# Mutating a minibinder against a putative homoserine dehydrogenase

Let's begin with an asparagine. It sits on a strand of our target, just where a loop, a helix and a strand of the binder come together. The target is a putative homoserine dehydrogenase from Gammaproteobacteria, possibly just one domain, and the binder has 91 residues. All structures and effects here come from computation, not from experiment.

The target: MKRINVAICGFGRIGQQIAELLLNRSTYYKQKYQIDARLVGVCNSSSGLIDQEGLQASKWLDKTQYQAGLTEQKFLEQVQADVIIETGPSDYVTGGKGLFYLNYALTHNMNAIAVSKGALVLEGKN

The starting binder: EIELRDLSLAFLRRRVREVGERVRRGDFPVLSDDAASFLAFDALNLQPDDDSLVIVLFPDGEAIVLERTYDPERDRYRYYYVRMPYRVDRR

Here is the predicted structure of the unmutated complex.
């Protein structure tokens, strides 16, 4: 069974729904696709959490568990993820940040999923 | 082939509508054994908008664009995907 470590960058409403989906569909992925998909990290604009054995809802709901500054470059350097999911809000919050996460993943041999409309627009070149 | 920084939602939706392959919900073709494809399909269905789009980028330069659109005449969703190359500008 193949283990896939997943990290979510952008942890608002959509990001938390994806985290819940990942936990709720774990058995389905194992049965149908023979994949053990685990959430190993989440971050927002200022903080993050990493647990390489797998995060549970009790941990990401506990505000005291977040490490200030564990975001962006620092987060990506510490999390050992196979898939990065970028779910940030529109361009205003993540700005070019969505593109930053996607570029990092693809230059470090990770798969990337862009769920935010801001990341999908990618019109920041001048 | 497209450059990652030149993507736009309008361009992606047009491309999917022009050349995308229709898929059935639940029968999304496994274009690889990668969990990113399966998770992207599930994430596509979580979005609240009637029309939603997710893109999966693989480090080998391939992308999969998934689209869900609402068909009001049939009162159901339609699903499309397209596989396309992309490139990261690495200057």
């Amino acid at each position: 069974m193949k283990r896939i470590n997943v990290a979510i960058c952008g942890f608002g409403r959509i990001g938390q729904q994806i985290a819940e989906l990942l936990l709720n569909r774990s058995t389905y992925y194992k049965q149908k696709y023979q994949i053990d998909a685990r959430l190993v990290g989440v971050c927002n604009s200022s903080s993050g959490l990493i647990d390489q054995e797998g995060l549970q809802a009790s941990k990401w709901l506990d505000k005291t568990q977040y490490q200030a500054g564990l975001t962006e470059q620092k987060f990506l350097e510490q999390v050992q993820a196979d898939v990065i999911i970028e779910t940030g809000p529109s361009d205003y919050v993540t700005g070019g940040k969505g593109l930053f996460y996607l570029n990092y993943a693809l230059t470090h041999n990770m798969n990337a999923i862009a769920v935010s409309k801001g990341a999908l627009v990618l019109e920041g070149k001048n | 082939e497209i450059e990652l920084r030149d993507l736009s939602l309008a361009f992606l939706r047009r491309r999917v509508r022009e050349v995308g392959e229709r898929v059935r919900r639940g029968d999304f073709p496994v274009l690889s054994d990668d969990a990113a494809s399966f998770l992207a399909f599930d994430a596509l269905n979580l979005q609240p908008d009637d029309d939603s789009l997710v893109i999966v980028l693989f480090p080998d330069g391939e992308a999969i664009v998934l689209e869900r659109t609402y068909d009001p005449e049939r009162d159901r969703y339609r699903y499309y995907y397209v596989r396309m190359p992309y490139r990261v500008d690495r200057r």

That asparagine is the target's N111. Beside it, binder I55 and L57 pair backbone to backbone with target A114 and A112, while the binder's second helix lies against target I18, L21, R25 and Y29. Each round mutates the working design, our best binder so far.

## S8W/A40L

Binder S8, in a loop, grazes target V121, and A40, on the second helix, rests against target I113. The S8W/A40L variant shows far poorer predicted binding, with no reliable pose. Either larger side chain might crowd the interface, and we keep neither.

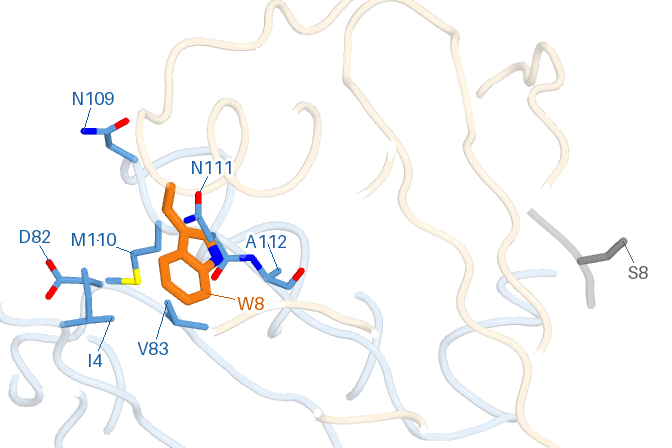
S8W on the earlier pose near target V83 and N111, with the old side chain gray, the new one orange and target residues blue. Throughout, dashed lines are the polar contacts of just the one model drawn; only those that persist from model to model count as bonds in the text.

## S8G/Y86K

Now the same serine becomes glycine, and binder Y86, a loop residue lying on target L106, becomes lysine. The predicted change in binding is a large decrease. No convincing complex forms, perhaps because the loop loosens or L106 loses its aromatic cover.

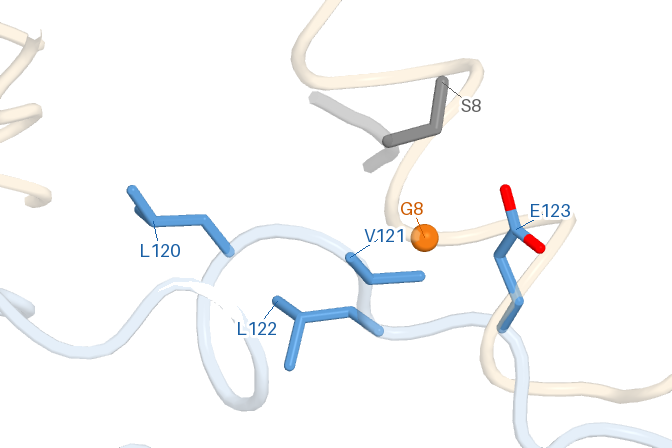
S8G on the earlier pose, with target L120, V121 and L122.

## V56F/F58V

On the binder's first strand, V56 touches target I113 and F58 touches N111. Consider V56F/F58V, which tends to improve predicted binding, and becomes our working design.

F56 now spans N111 and I113, while V58 only brushes L106 and N111. Binder P59 gains target L106, and A36 loses N111 and I113. The ring may cover the target strand better from its new position, but we cannot credit either mutation alone.

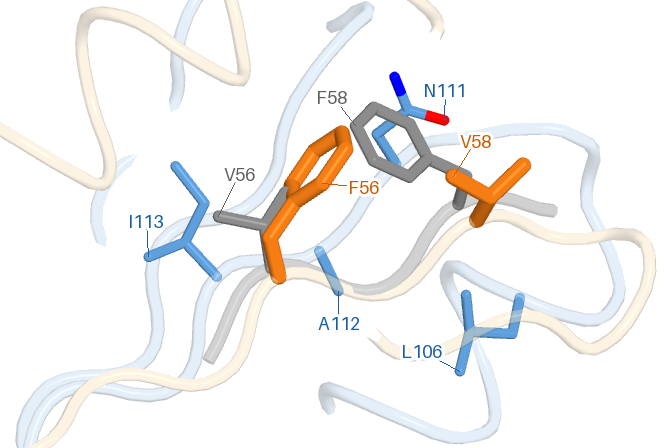
V56F/F58V with target L106, N111 and I113.

## S52A

Binder S52, early in that strand, has no lasting contact with the target. As for S52A, the binder ends up binding far worse in the model, so serine stays. The alanine makes no lasting contact either, leaving the loss unexplained.

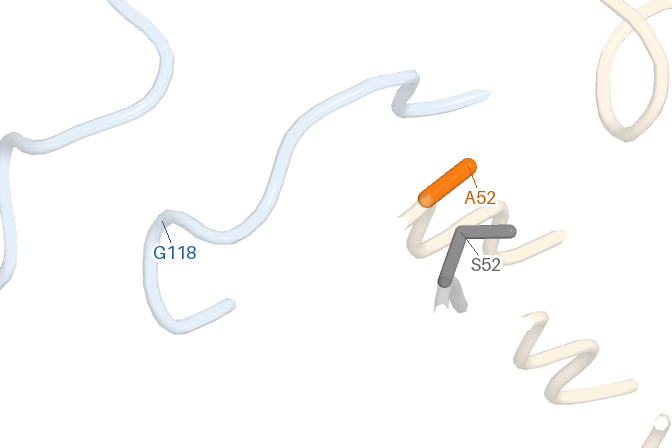
S52A near target G118.

## F56W

We return to binder F56, lying across target N111 and I113. The F56W variant shows poorer predicted binding and is set aside. Tryptophan hydrogen-bonds to N111 but gives up the packing on both residues. Binder A36 regains N111, and P59 loses L106. Apparently, a well-seated ring is worth more here than that hydrogen bond.

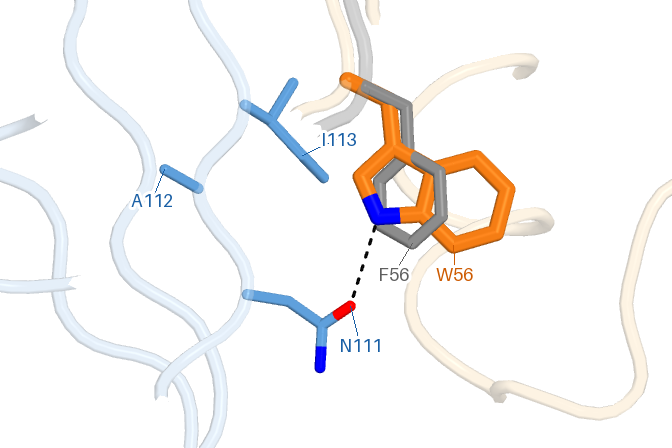
F56W with target N111, A112 and I113.

## D33Q/P59M

Both sit in binder loops: D33 has no regular partner, while P59 nestles against target L106, N109, M110 and N111. Here the computed change is a steep drop in binding, without a dependable pose. Losing the compact, rigid proline is a plausible cause, though D33Q may contribute.

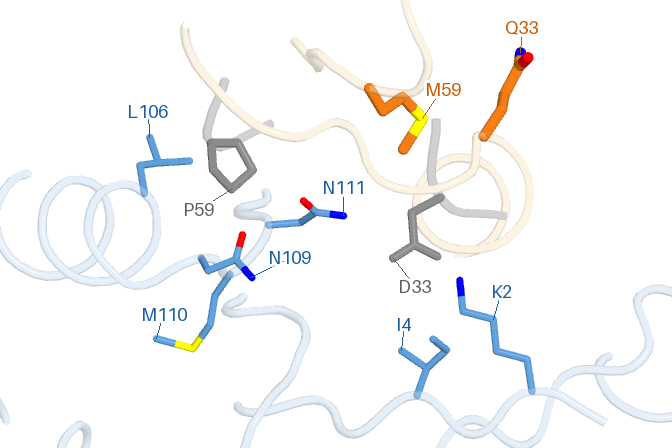
D33Q/P59M on the earlier pose, with target L106, N109, M110 and N111.

## F38H/V88I

Binder F38 reaches from the second helix to target Y33 and I35, and loop residue V88 meets target L106 and T107. Take F38H/V88I, which tends to weaken predicted binding sharply. The model cannot place this binder with confidence. Histidine may be too polar for its patch, or isoleucine too bulky.

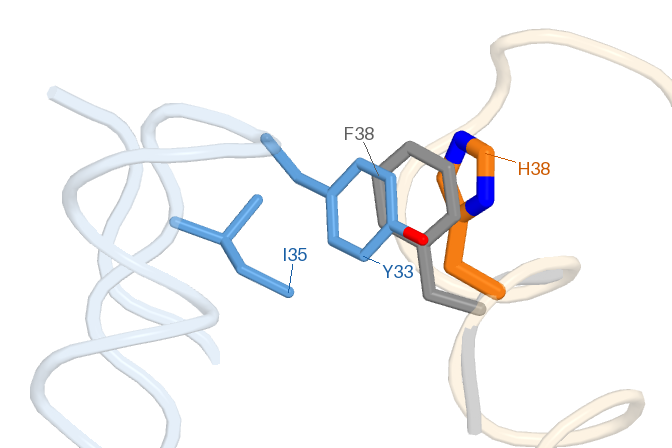
F38H with target Y33 and I35.

## D6G/F38P

Binder D6, in a loop, has no stable target contact, and F38 still lies on Y33 and I35. With D6G/F38P, the binder ends up far weaker in the prediction, again with no trustworthy pose. Proline removes the ring and probably disturbs the helix, though the glycine could matter too.

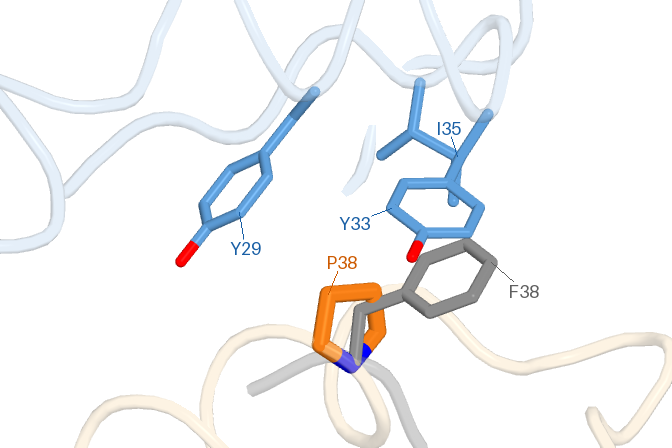
F38P with target Y29, Y33 and I35.

## L53Q/V58L

On the binder strand, L53 leans on target L120 and makes a backbone hydrogen bond to S116, while V58 skims L106 and N111. This variant shows much poorer computed binding and no settled pose. Glutamine may be a poor partner for the greasy L120, but we cannot separate that from V58L.

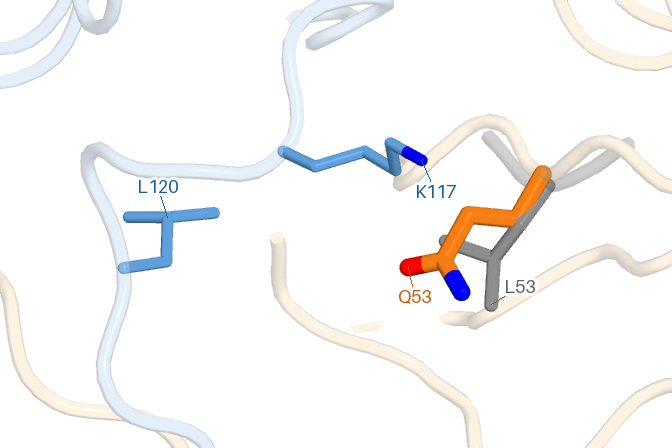
L53Q with target K117 and L120.

## A36S/D51E

Binder A36, on the second helix, touches target V83, and D51, on the strand, has no lasting partner. The predicted change for A36S/D51E is an increase in binding, and both mutations join the working design.

S36 keeps V83 and adds a hydrogen bond to N111, while E51 stays clear of the target. That small hydroxyl meeting an amide is the likelier explanation, although this round does not isolate it.

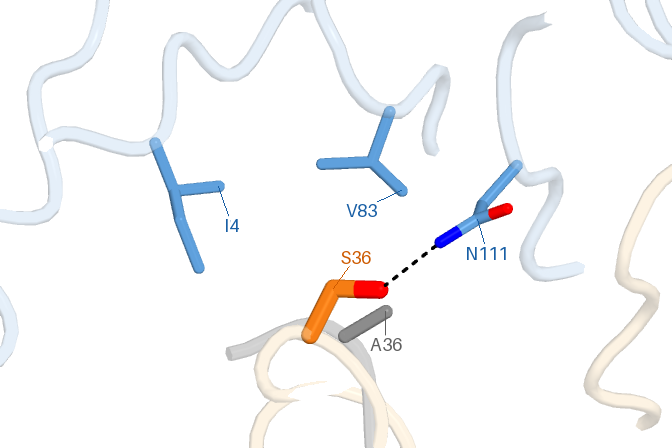
A36S with target I4, V83 and N111.

## L7Y/D42K

Binder L7, in a loop, makes no consistent contact. D42, on the second helix, touches target L21, forms a salt bridge with R25 and hydrogen-bonds to Y29. Consider L7Y/D42K, which tends to worsen modelled binding greatly. No credible pose emerges. Lysine would put a positive charge beside the arginine, a likely penalty whatever the tyrosine does.

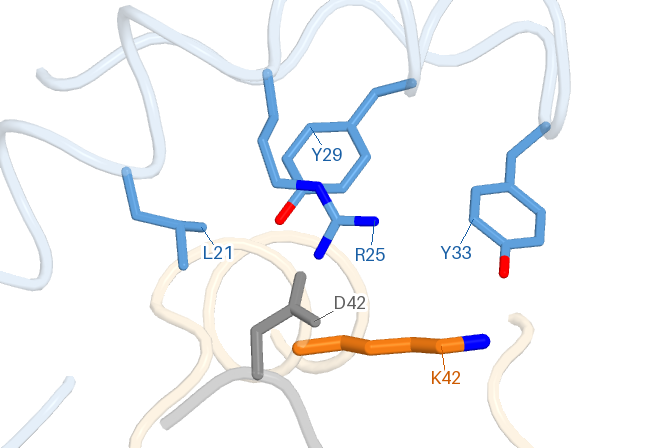
D42K on the earlier pose, with target L21, R25 and Y29.

## I55M/P59Y

Binder I55 both pairs with and packs against target A114, and P59 occupies its niche between L106 and N111. As for I55M/P59Y, the binder ends up far worse in predicted binding, its placement uncertain. We lose a branched residue that favors strands and a proline that shapes a loop, and either could matter.

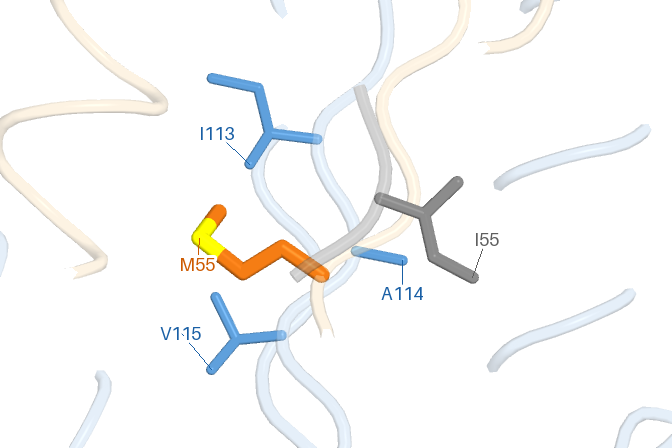
I55M with target I113, A114 and V115.

## V58F/P59Y

Binder V58 lightly touches target L106 and N111, and P59 packs on both, plus N109 and M110. The V58F/P59Y variant shows far poorer predicted binding, so the working design stands.

The binder shifts. F58 lies on target L102, L106 and A112 and bonds to the A112 backbone, while Y59 keeps only N111. Binder R13, A35 and S52 find new partners, but L4 and R5 leave target L99. The strand seems to have slipped along the target, so new contacts need not mean a better fit.

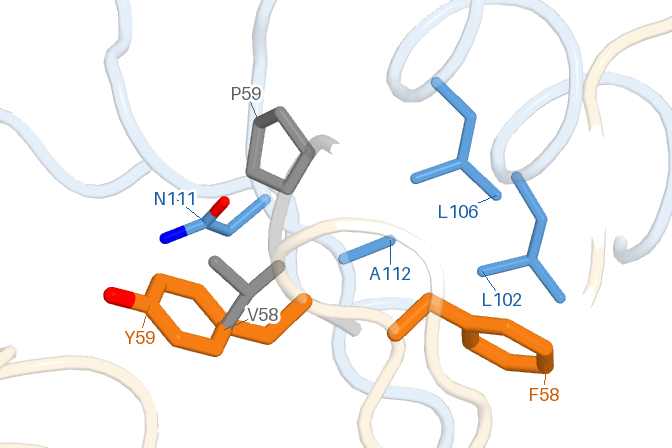
V58F/P59Y with target L102, L106, N111 and A112, the old binder laid onto the new pose.

## A40L/L46N

On the binder's second helix, A40 rests on target I113, and L46 on target Q17, I18 and L21. The computed effect is a large decrease in binding, with no clear pose. Asparagine probably suits that largely nonpolar patch poorly. A40L has also appeared in two unfavorable pairs, which suggests limited room without proving it.

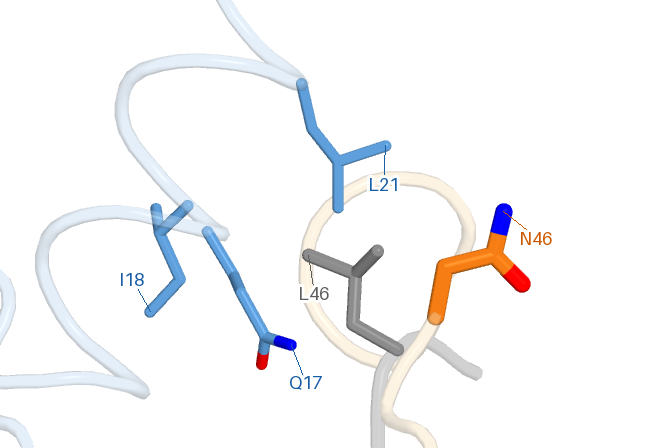
L46N with target Q17, I18 and L21.

## P48D

Binder P48, in the loop after that helix, has no persistent target contact. Take P48D, which tends to leave predicted binding alone. The aspartate finds no steady partner either, which may explain the tolerance. We keep proline.

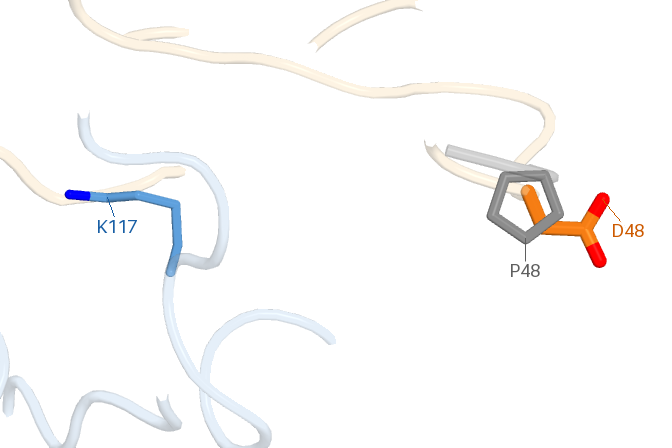
P48D near target K117.

## S36T

Binder S36 touches target V83 and hydrogen-bonds to N111. With S36T, the binder ends up binding about as well as before in the model. Threonine keeps both interactions and also reaches target I4. The shared hydroxyl is probably what counts, and serine stays.

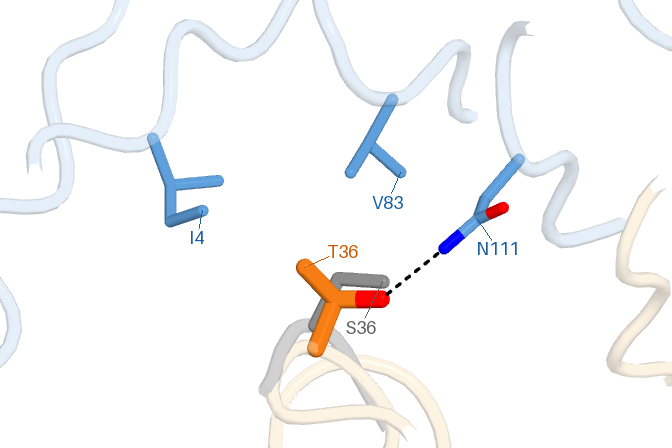
S36T with target I4, V83 and N111.

## V58S

Back to binder V58, with its glancing contact on target L106 and N111. The V58S variant shows poorer predicted binding, so valine stays. Serine grazes the same residues, while binder R5 loses target L99. The local contacts explain little; perhaps valine supports the strand better.

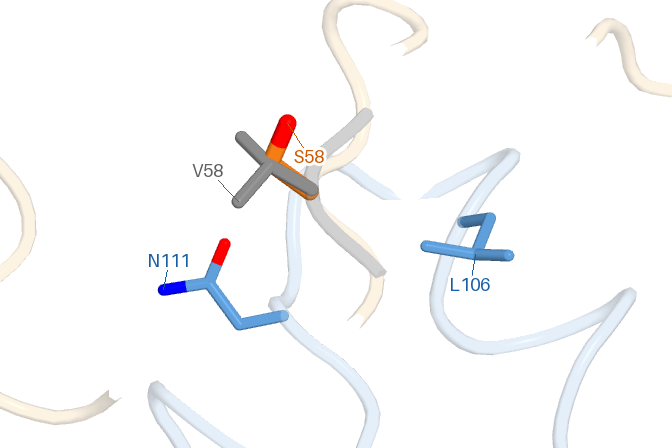
V58S with target L106 and N111.

## D42P/P48D

Binder D42 engages target L21, R25 and Y29, while P48 has no fixed partner. The predicted change is a large decrease, and no reliable pose remains. Since P48D alone is neutral, D42P is the probable cause: it removes the carboxylate and puts proline inside a helix.

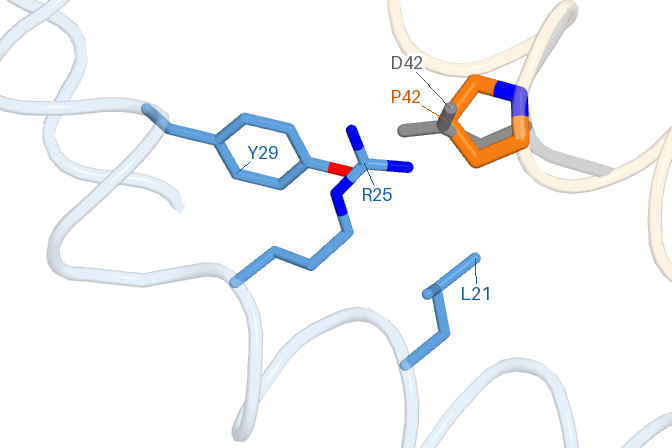
D42P with target L21, R25 and Y29.

## L9P

Binder L9, in the first helix, packs against target L120. Consider L9P, which tends to improve predicted binding, and we carry it forward. Proline contacts target V121 instead. Helices accept proline best near their start, and here it may steady the chain against the target.

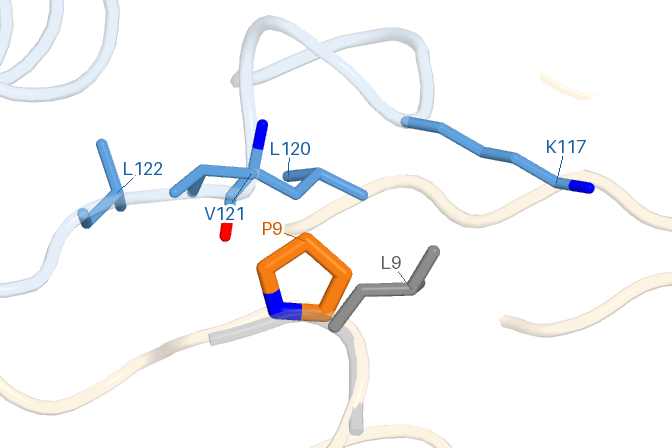
L9P with target K117, L120, V121 and L122.

## What this target wants

The best design carries L9P/A36S/D51E/V56F/F58V. Its predicted binding is far better than the starting binder's, and its modelled interface is confident.

Its sequence: EIELRDLSPAFLRRRVREVGERVRRGDFPVLSDDASSFLAFDALNLQPDDESLVIFLVPDGEAIVLERTYDPERDRYRYYYVRMPYRVDRR

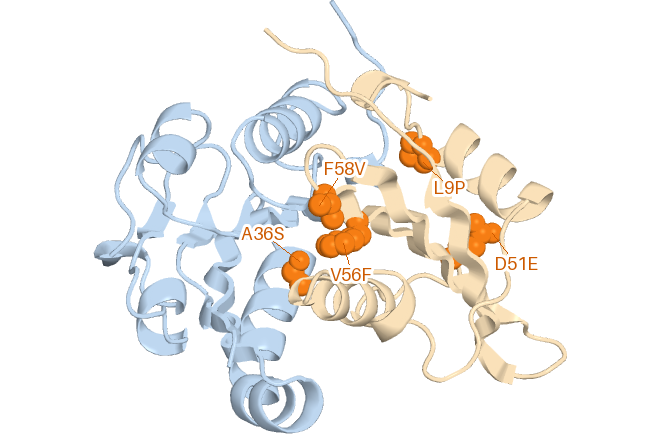
The whole final complex, with the target pale blue, the binder pale orange and the mutated side chains as orange spheres.

The predictions favor a binder strand paired with target A112 and A114 through L57 and I55, with phenylalanine at binder 56, valine at 58 and proline at 59. Around target N111, they favor hydrogen bonds from D34 and from a small hydroxyl residue at 36.

Along the second helix, they favor an acid at binder 42 facing target R25 and Y29, and, on evidence from paired mutations, aromatic F38, small A40 and nonpolar L46. Binder L4, Y86 and V88 cover target L106, and P9 suits target V121.

They argue against tryptophan at binder 56, serine at 58, a positive charge at 42 and proline within the second helix. They also caution against replacing S52, which seems to matter even without a steady contact with the target.